# Substitutions in a nanobody against ribosomal protein uL18

The target is bacterial uL18, a protein of the large ribosomal subunit; the sequence here may cover only one domain. The site comprises the end of a helix, the loop that follows it, a neighbouring strand and a second loop. The binder is a 118-residue nanobody (VHH).

Target sequence: MAFNKNLRRSRIKRSVRKKISGTDARPRLSVFKSNTGIYAQLIDDLKGHTLAQASSKELGNKANINVSTSKEVGKKLAERAVAGGLTEVVFDRNGYLYHGNVKALAEGAREGGLKF

Starting binder sequence: EVQLVESGGGLVQPGGSLTLSCAASGFTNSDYAMAWYRQAPGKKRELVAGISRSGTKNYMDSVKGRFTISRDNAKNSVYLQMNSLRAEDTAVYYCAASPFHNLNSPYWGQGTLVTVSS

Predicted starting complex, target first:
Amino acid sequence: MAFNKNLRRSRIKRSVRKKISGTDARPRLSVFKSNTGIYAQLIDDLKGHTLAQASSKELGNKANINVSTSKEVGKKLAERAVAGGLTEVVFDRNGYLYHGNVKALAEGAREGGLKF
Amino acid sequence: EVQLVESGGGLVQPGGSLTLSCAASGFTNSDYAMAWYRQAPGKKRELVAGISRSGTKNYMDSVKGRFTISRDNAKNSVYLQMNSLRAEDTAVYYCAASPFHNLNSPYWGQGTLVTVSS
């Protein structure tokens, strides 16, 4: 599975490796949006492990993707990470623009204790 | 089969200290991240402190400088040293354990009550 698949150029892949490569001490916070949900993962790229995850789907009957639910996803991910002793992450917007729901998720993660 | 048993709670005056202990069994403690949570009456359970497999520690802002989390892997135990206690620290304290590569699914202890009151 290729989480950082991007069809633009090999330059983007090389940039991700240099700037957005996660470890178990400083994992990569990766955001993904689908038609039905917003998802976030903390990834150790060196070992190929997902250390924690959160999504809008786990928020019960809140099926819609909006700023409020995206912020809750970010906060919930951060709570799991901090409980595991992780506070420093590398944020990977995964090619999305940093606004709207992606920005809200990042803000929720910061409120939950993540630094990036 | 995984069990976490908290102890050390009790009644203490403001400014006092307590040490909470969490004895773990049914897993090798060094493969798990450990944490303390608390839940005051009428409030949501909140993270207090976490400690990674490697010993990296994290704290909520309101307890930084007052509380210290530690672990002793030989004894399969995790501790929370609580100093300079305040009335707002009154809560049931829970120990939690999560596999290193699955922080989504913690195991929980039954909790130990800490009351900070004059």
């Amino acid at each position: 599975m290729a989480f950082n698949k991007n069809l633009r150029r090999s330059r983007i892949k090389r940039s991700v490796r240099k700037k957005i490569s996660g470890t178990d001490a400083r994992p990569r916070l990766s955001v993904f949006k689908s038609n039905t949900g917003i998802y976030a993962q903390l990834i150790d790229d060196l070992k190929g492990h997902t250390l924690a995850q959160a999504s809008s789907k786990e928020l019960g009957n809140k099926a819609n993707i909006n700023v409020s639910t995206s912020k809750e996803v970010g906060k919930k991910l951060a709570e799991r990470a901090v409980a595991g002793g992780l506070t420093e992450v590398v944020f990977d917007r995964n090619g999305y623009l940093y606004h709207g729901n992606v920005k809200a998720l990042a803000e929720g993660a910061r409120e939950g204790g993540l630094k990036f | 089969e995984v069990q976490l048993v908290e102890s050390g709670g009790g009644l203490v005056q403001p400014g006092g200290s307590l040490t909470l202990s969490c004895a773990a069994s049914g897993f090798t403690n060094s493969d798990y991240a450990m944490a303390w949570y608390r839940q005051a009456p009428g409030k949501k359970r909140e993270l207090v402190a976490g400690i990674s497999r490697s010993g990296t520690k994290n704290y909520m802002d309101s307890v930084k400088g007052r509380f210290t989390i530690s672990r002793d892997n030989a004894k399969n135990s995790v501790y929370l040293q609580m100093n300079s206690l305040r009335a707002e620290d009154t809560a049931v304290y829970y120990c939690a354990a999560s596999p290193f590569h699955n922080l989504n699914s913690p195991y929980w202890g039954q909790g130990t009550l800490v009351t900070v009151s004059s």

All structures and binding effects here are inferred by computation, not observed in experiments. Numbering is sequential along each chain and follows no antibody scheme.

In the starting model, binder Ala33, Ala35, Tyr37, Leu47, Ser52 and Asn58 cover the helix end and adjoining loop, between target Val82 and Thr87. The binder's CDR3 reaches the strand, where Leu103 and Asn104 hydrogen-bond to the backbone of target Leu51 and Gln53, respectively. Each trial is compared with the baseline, the best design up to that point.

## Trial 1: p.Ser52Glu

Predicted affinity following p.Ser52Glu turns out far lower. Ser52, in CDR2, rests against target Gly85, whereas the glutamate variant cannot be placed reliably on the target. A longer, charged side chain may fit poorly so close to the loop backbone. Ser52 stays.

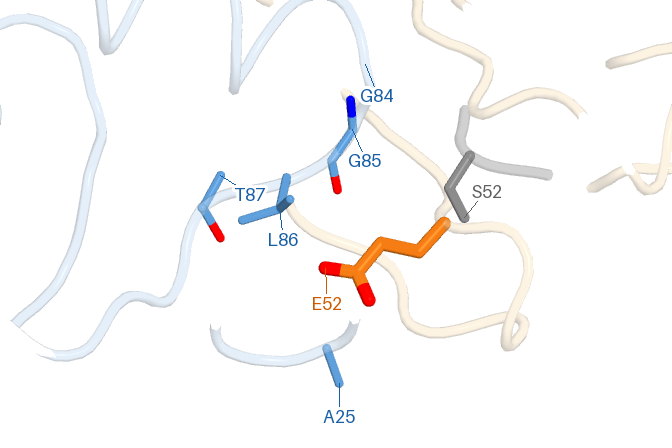
The p.Ser52Glu substitution, with the old side chain gray, the new one orange, and target residues including Gly84, Gly85 and Leu86 blue. Throughout, dashed lines are the polar contacts of just the one model drawn; the description keeps to bonds found in a majority of the models.

## Trial 2: p.Phe100Ile

With p.Phe100Ile, modelled binding stays about level. Phe100, in CDR3, lies against target Asp24 and Leu51, while isoleucine only grazes Leu51. The ring's contacts therefore seem to contribute little. The baseline is unchanged.

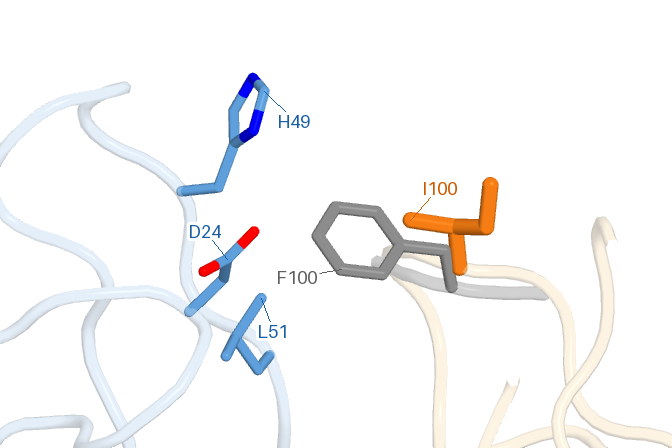
The p.Phe100Ile substitution with target Asp24, His49 and Leu51.

## Trial 3: p.Phe100Arg/p.Asn102Tyr

Next to the baseline, the p.Phe100Arg/p.Asn102Tyr variant is predicted to bind worse. A positive charge replaces the ring beside target Asp24, and a bulky ring replaces binder Asn102, which brushes target Leu51. No dependable model of the complex results, and the two effects cannot be separated. The pair is dropped.

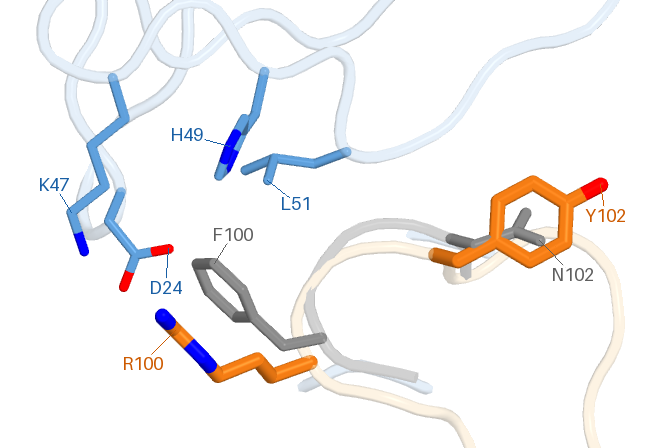
The p.Phe100Arg/p.Asn102Tyr pair with target Asp24, Lys47, His49 and Leu51.

## Trial 4: p.Ser52Gln

Owing to p.Ser52Gln, the complex is expected to weaken. Serine's contact with target Gly85 gives way to an uncertain placement of the binder. Glutamine is about the size of glutamate but neutral, which suggests that bulk is a problem here and negative charge adds to it. Ser52 is retained.

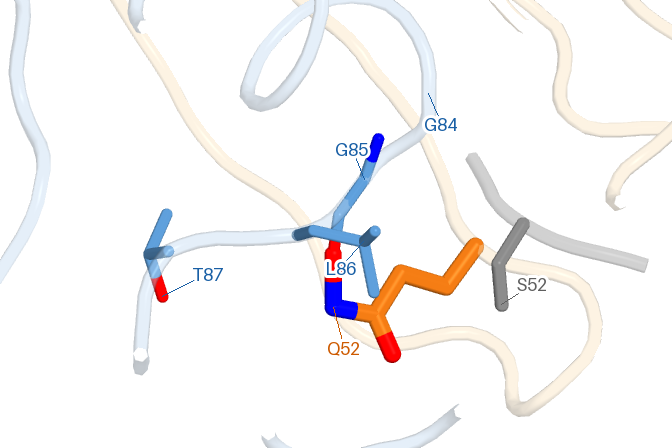
The p.Ser52Gln substitution with target Gly84 through Thr87.

## Trial 5: p.His101Leu/p.Asn104Gly

Computed affinity after p.His101Leu/p.Asn104Gly comes out much lower. Binder His101 only skims target His49, Thr50 and Leu51, while Asn104 bonds to the target's Gln53 backbone and leans on Arg80. The variant has no trustworthy bound arrangement. Loss of the asparagine side chain is a plausible cause, though it is not isolated. Neither substitution is kept.

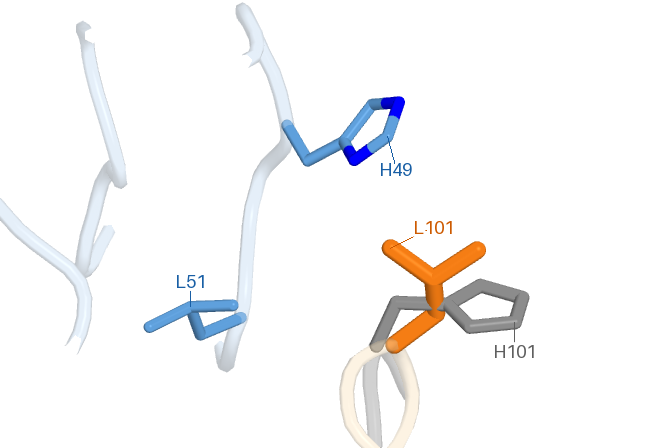
The p.His101Leu substitution with target His49 and Leu51.

## Trial 6: p.Ser98Ile

With p.Ser98Ile, predicted binding goes up sharply. Ser98, in CDR3, has no lasting target contact, but isoleucine reaches Ala83 and Gly84 at the end of the target helix. These small residues probably leave a surface that a branched, nonpolar side chain can cover well.

Elsewhere, binder Leu47 gains contact with target Glu79, Ala35 leaves target Ala83, and Asn58 loses its hydrogen bond to target Gly85. Binder Arg53 is also no longer near the like charge of target Lys47, which may help. This variant becomes the baseline.

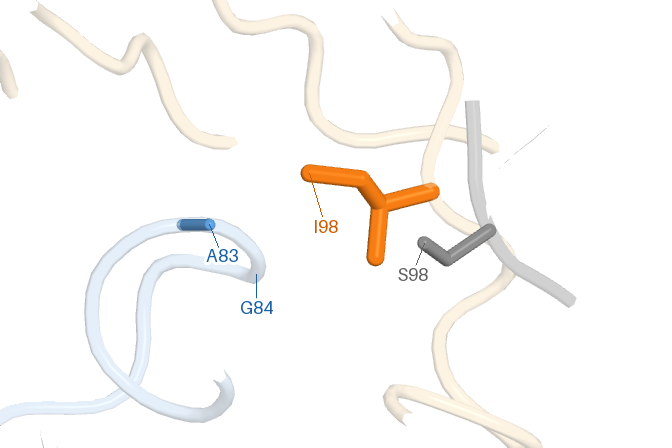
The p.Ser98Ile substitution with target Ala83 and Gly84.

## Trial 7: p.Ala33Leu/p.Asn104Ser

Against the baseline, the p.Ala33Leu/p.Asn104Ser variant is modelled to bind far worse. Its position on the target is unresolved. Leucine may crowd target Gly84, which Ala33 of CDR1 already touches, and serine may be too short to reproduce the bond from Asn104 to target Gln53. Either could be responsible, and both are discarded.

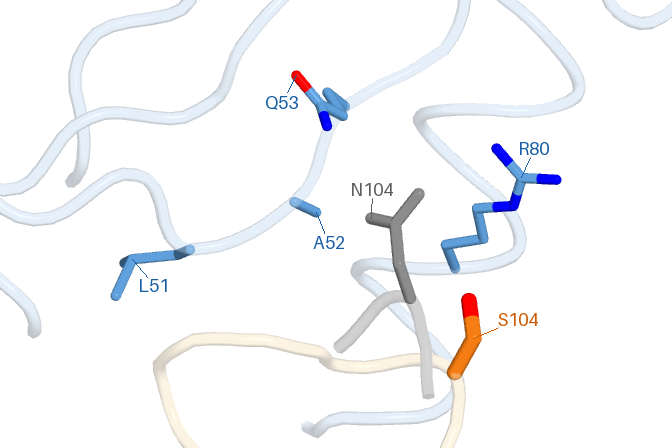
The p.Asn104Ser substitution with target Leu51, Ala52, Gln53 and Arg80.

## Trial 8: p.Asn102Phe

As a result of p.Asn102Phe, the modelled complex weakens greatly. Asn102 has only a glancing contact with target Leu51, and the variant gives no reliable structure, so contacts do not explain the loss. Together with trial 3, the result suggests that this CDR3 position tolerates aromatic rings poorly. Asn102 stays.

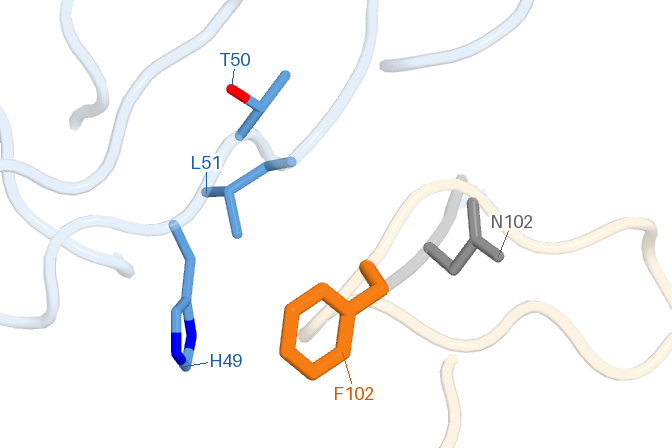
The p.Asn102Phe substitution with target His49, Thr50 and Leu51.

## Trial 9: p.Phe100Arg

Predicted affinity following p.Phe100Arg turns out higher. In this baseline, Phe100 touches target Asp24, Leu51 and Leu86. Arginine gives up Leu51 but keeps Leu86, forms a salt bridge with Asp24 and hydrogen-bonds to that residue's backbone. A positive side chain appears to suit this acidic spot better than a nonpolar one.

The loss in trial 3 may thus have come from Tyr102, although that trial used a different baseline. Arg100 is carried forward alongside Ile98.

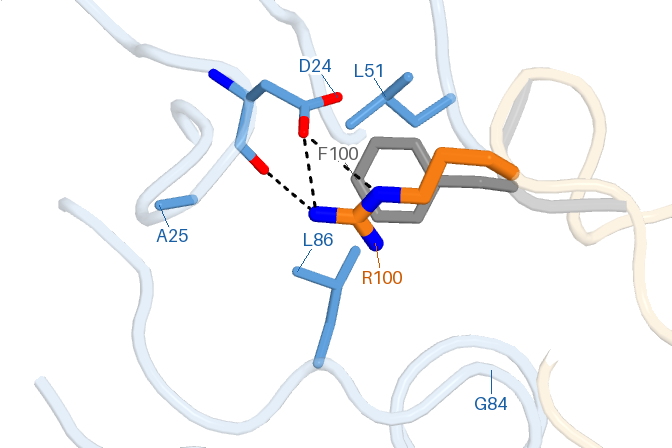
The p.Phe100Arg substitution with target residues including Asp24, Leu51 and Leu86.

## Trial 10: p.Ala33Phe

With p.Ala33Phe, computed binding falls steeply. Alanine meets only target Gly84, whereas the ring spreads over Ala83, Gly84 and Gly85. However, binder Leu47 loses target Glu79 and Ala83, and binder Asn58 loses target Val82. The ring probably props the neighbouring binder surface away from the helix. Ala33 is retained.

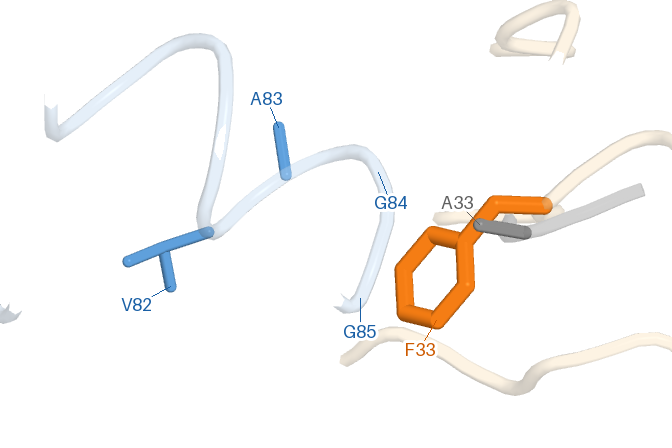
The p.Ala33Phe substitution with target Val82 through Gly85.

## Trial 11: p.Pro99Arg/p.His101Ser

Compared with the baseline, the p.Pro99Arg/p.His101Ser variant is expected to bind better. Neither proline nor arginine at 99 holds a target contact. Ser101 grazes target Thr50 and Leu51 as histidine does, but no longer His49. These contacts do not account for the gain; altered CDR3 shape or flexibility is one possibility. Both substitutions enter the baseline, with their separate contributions unknown.

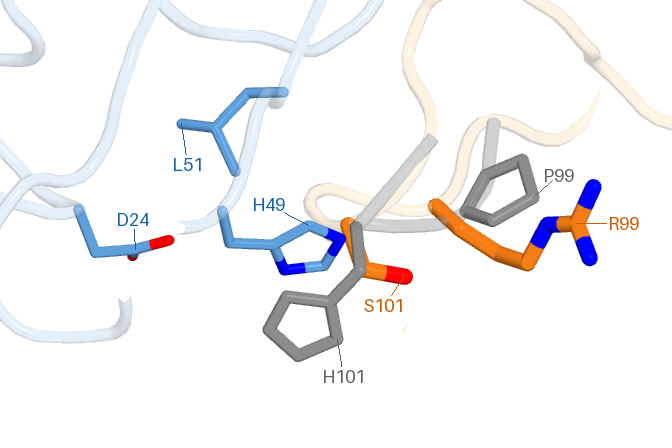
The p.Pro99Arg/p.His101Ser pair with target Asp24, His49 and Leu51.

## Trial 12: p.Asn29Phe/p.Thr56Ile

After p.Asn29Phe/p.Thr56Ile, the predicted complex remains about as strong as before. Positions 29 in CDR1 and 56 in CDR2 make no persistent target contact in either form, so the added nonpolar surface apparently has nothing to meet. The pair is not adopted.

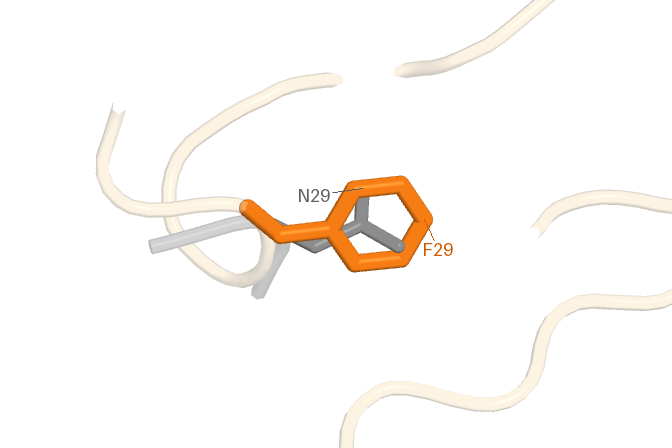
The p.Asn29Phe substitution, with no target residue near enough to draw.

## Trial 13: p.Ser52His

Modelled affinity following p.Ser52His is lower. Serine now only brushes target Gly85, and histidine makes fuller contact with it, to no net benefit. As with glutamate and glutamine, the likely reading is that this loop accommodates a small partner best. Ser52 stays.

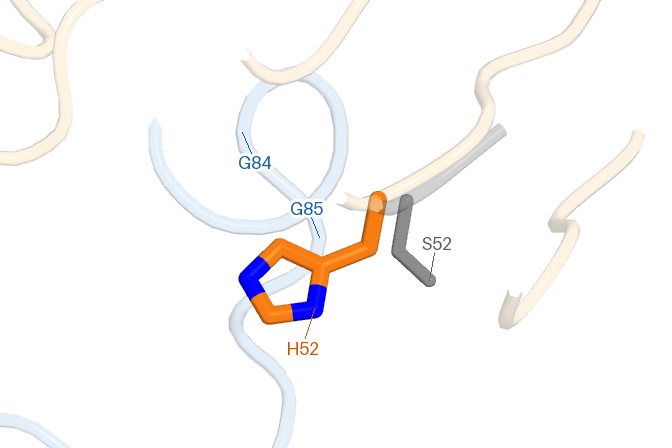
The p.Ser52His substitution with target Gly84 and Gly85.

## Trial 14: p.Asn104Gln

With p.Asn104Gln, predicted binding goes down. Glutamine preserves the hydrogen bond to the target's Gln53 backbone and the contacts with Gln53 and Arg80, and binder Leu103 even gains target Gly84 and Leu86. The contacts leave the decline unexplained, though fitting a longer, more flexible side chain may carry a cost. Asn104 is kept.

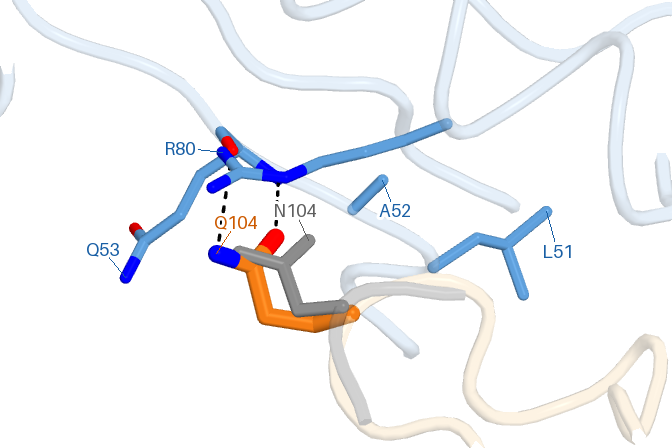
The p.Asn104Gln substitution with target Leu51, Ala52, Gln53 and Arg80.

## Trial 15: p.Ala33Ser/p.Ile98Thr

Next to the baseline, the p.Ala33Ser/p.Ile98Thr variant is computed to bind worse. Ser33 stays against target Gly84 and adds a hydrogen bond to its backbone, but Thr98 scarcely reaches the Ala83 and Gly84 surface that isoleucine covers. Lost nonpolar contact may outweigh the new bond, although neither substitution is tested alone. The baseline stands.

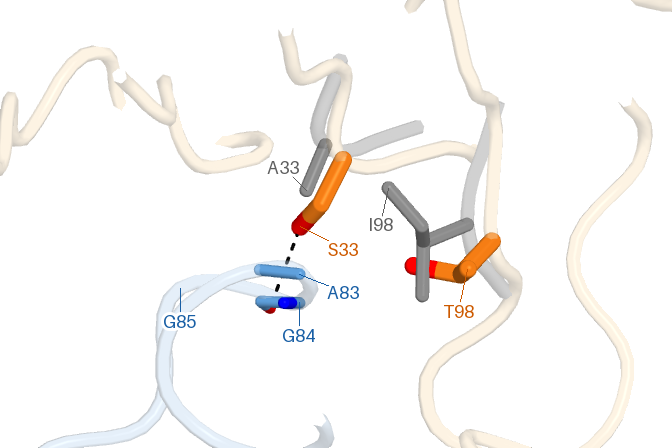
The p.Ala33Ser/p.Ile98Thr pair with target Ala83, Gly84 and Gly85.

## Trial 16: p.Asn104His

Owing to p.Asn104His, the complex is predicted to weaken severely. Histidine lies against target Ala52 and Gln53 but lacks asparagine's backbone hydrogen bond and its contact with target Arg80. Binder Leu103 picks up target Gly84 and Leu86, evidently without making up the difference. The ring probably cannot match the amide's bonding geometry, and Asn104 remains.

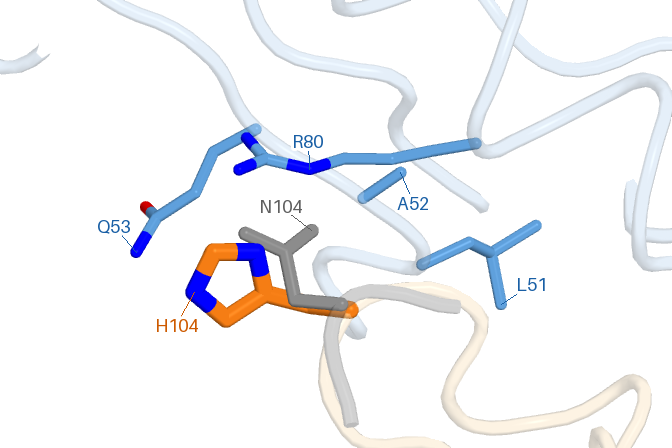
The p.Asn104His substitution with target Leu51, Ala52, Gln53 and Arg80.

## Trial 17: p.Ile98Val

Computed affinity following p.Ile98Val turns out essentially unchanged. Valine covers target Ala83 and Gly84 as isoleucine does, suggesting that a slightly smaller branched hydrocarbon is sufficient. The baseline keeps Ile98.

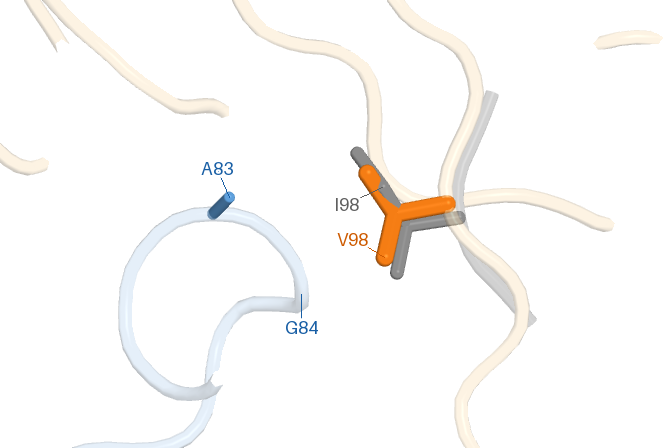
The p.Ile98Val substitution with target Ala83 and Gly84.

## Trial 18: p.Asn104Phe

With p.Asn104Phe, modelled binding drops a long way. Like histidine, phenylalanine contacts target Ala52 and Gln53 and loses Arg80. Its side chain cannot hydrogen-bond to the Gln53 backbone, which supports the inference that this position needs a compact polar group. The substitution is dropped.

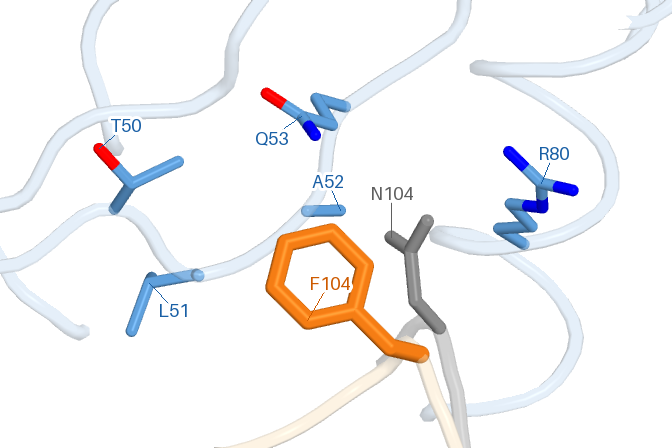
The p.Asn104Phe substitution with target Thr50 through Gln53 and Arg80.

## Trial 19: p.Ile98Arg/p.Arg100Tyr

Relative to the baseline, the p.Ile98Arg/p.Arg100Tyr variant is predicted to bind far worse. Arg98 keeps target Ala83 but loses Gly84. Tyr100 touches target Asp24, Asp44 and Leu51 and hydrogen-bonds to Asp44, but the salt bridge is gone. Binder Ser101 gains target His49, while binder Tyr37 loses target Ala83. Both a long, charged side chain at the nonpolar helix end and the missing charge pair could contribute. Neither substitution is kept.

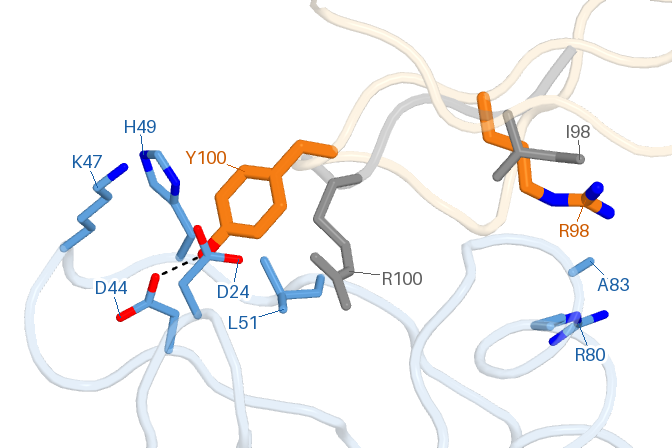
The p.Ile98Arg/p.Arg100Tyr pair with target residues including Asp24, Asp44, Leu51 and Ala83.

## The resulting design

The best design overall carries p.Ser98Ile/p.Pro99Arg/p.Phe100Arg/p.His101Ser. It is predicted to bind far better than the starting nanobody, and its interface is modelled with confidence.

Final binder sequence: EVQLVESGGGLVQPGGSLTLSCAASGFTNSDYAMAWYRQAPGKKRELVAGISRSGTKNYMDSVKGRFTISRDNAKNSVYLQMNSLRAEDTAVYYCAAIRRSNLNSPYWGQGTLVTVSS

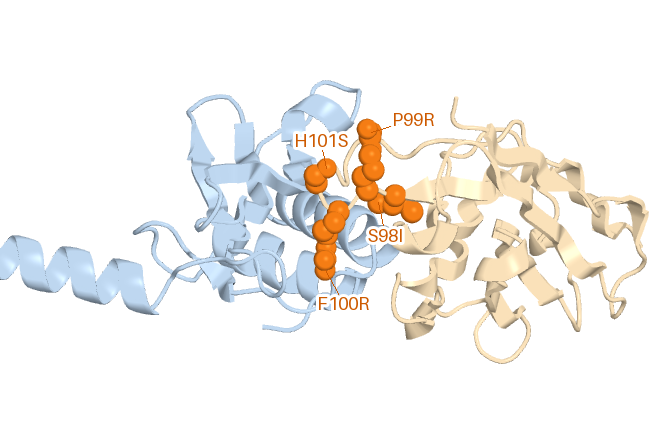
The whole final complex, with the target pale blue, the binder pale orange and side chains that differ from the start as orange spheres.

## What this target wants from a binder

At the helix end, the predictions favor close nonpolar contact. Binder position 98 does best with isoleucine or valine over target Ala83 and Gly84, and position 33 with a small alanine. Framework residues Tyr37, Leu47 and Asn58 complete this surface around target Val82 and Ala83, though no trial varies them.

Along the strand, the models rely on hydrogen bonds to the target backbone, from binder Leu103 (also unvaried) to Leu51 and from Asn104 to Gln53. Asparagine is preferred at 104 even over glutamine. At target Asp24, they favor a salt bridge from arginine at binder position 100. The flanking Arg99 and Ser101 are favored as a pair, for reasons that remain unclear.

The predictions argue against larger side chains at binder positions 33 and 52, aromatic rings at 102 and 104 and, less certainly, polar or charged residues at 98. Additional contacts do not necessarily raise predicted affinity, especially when they displace a neighbouring surface or a well-placed hydrogen bond.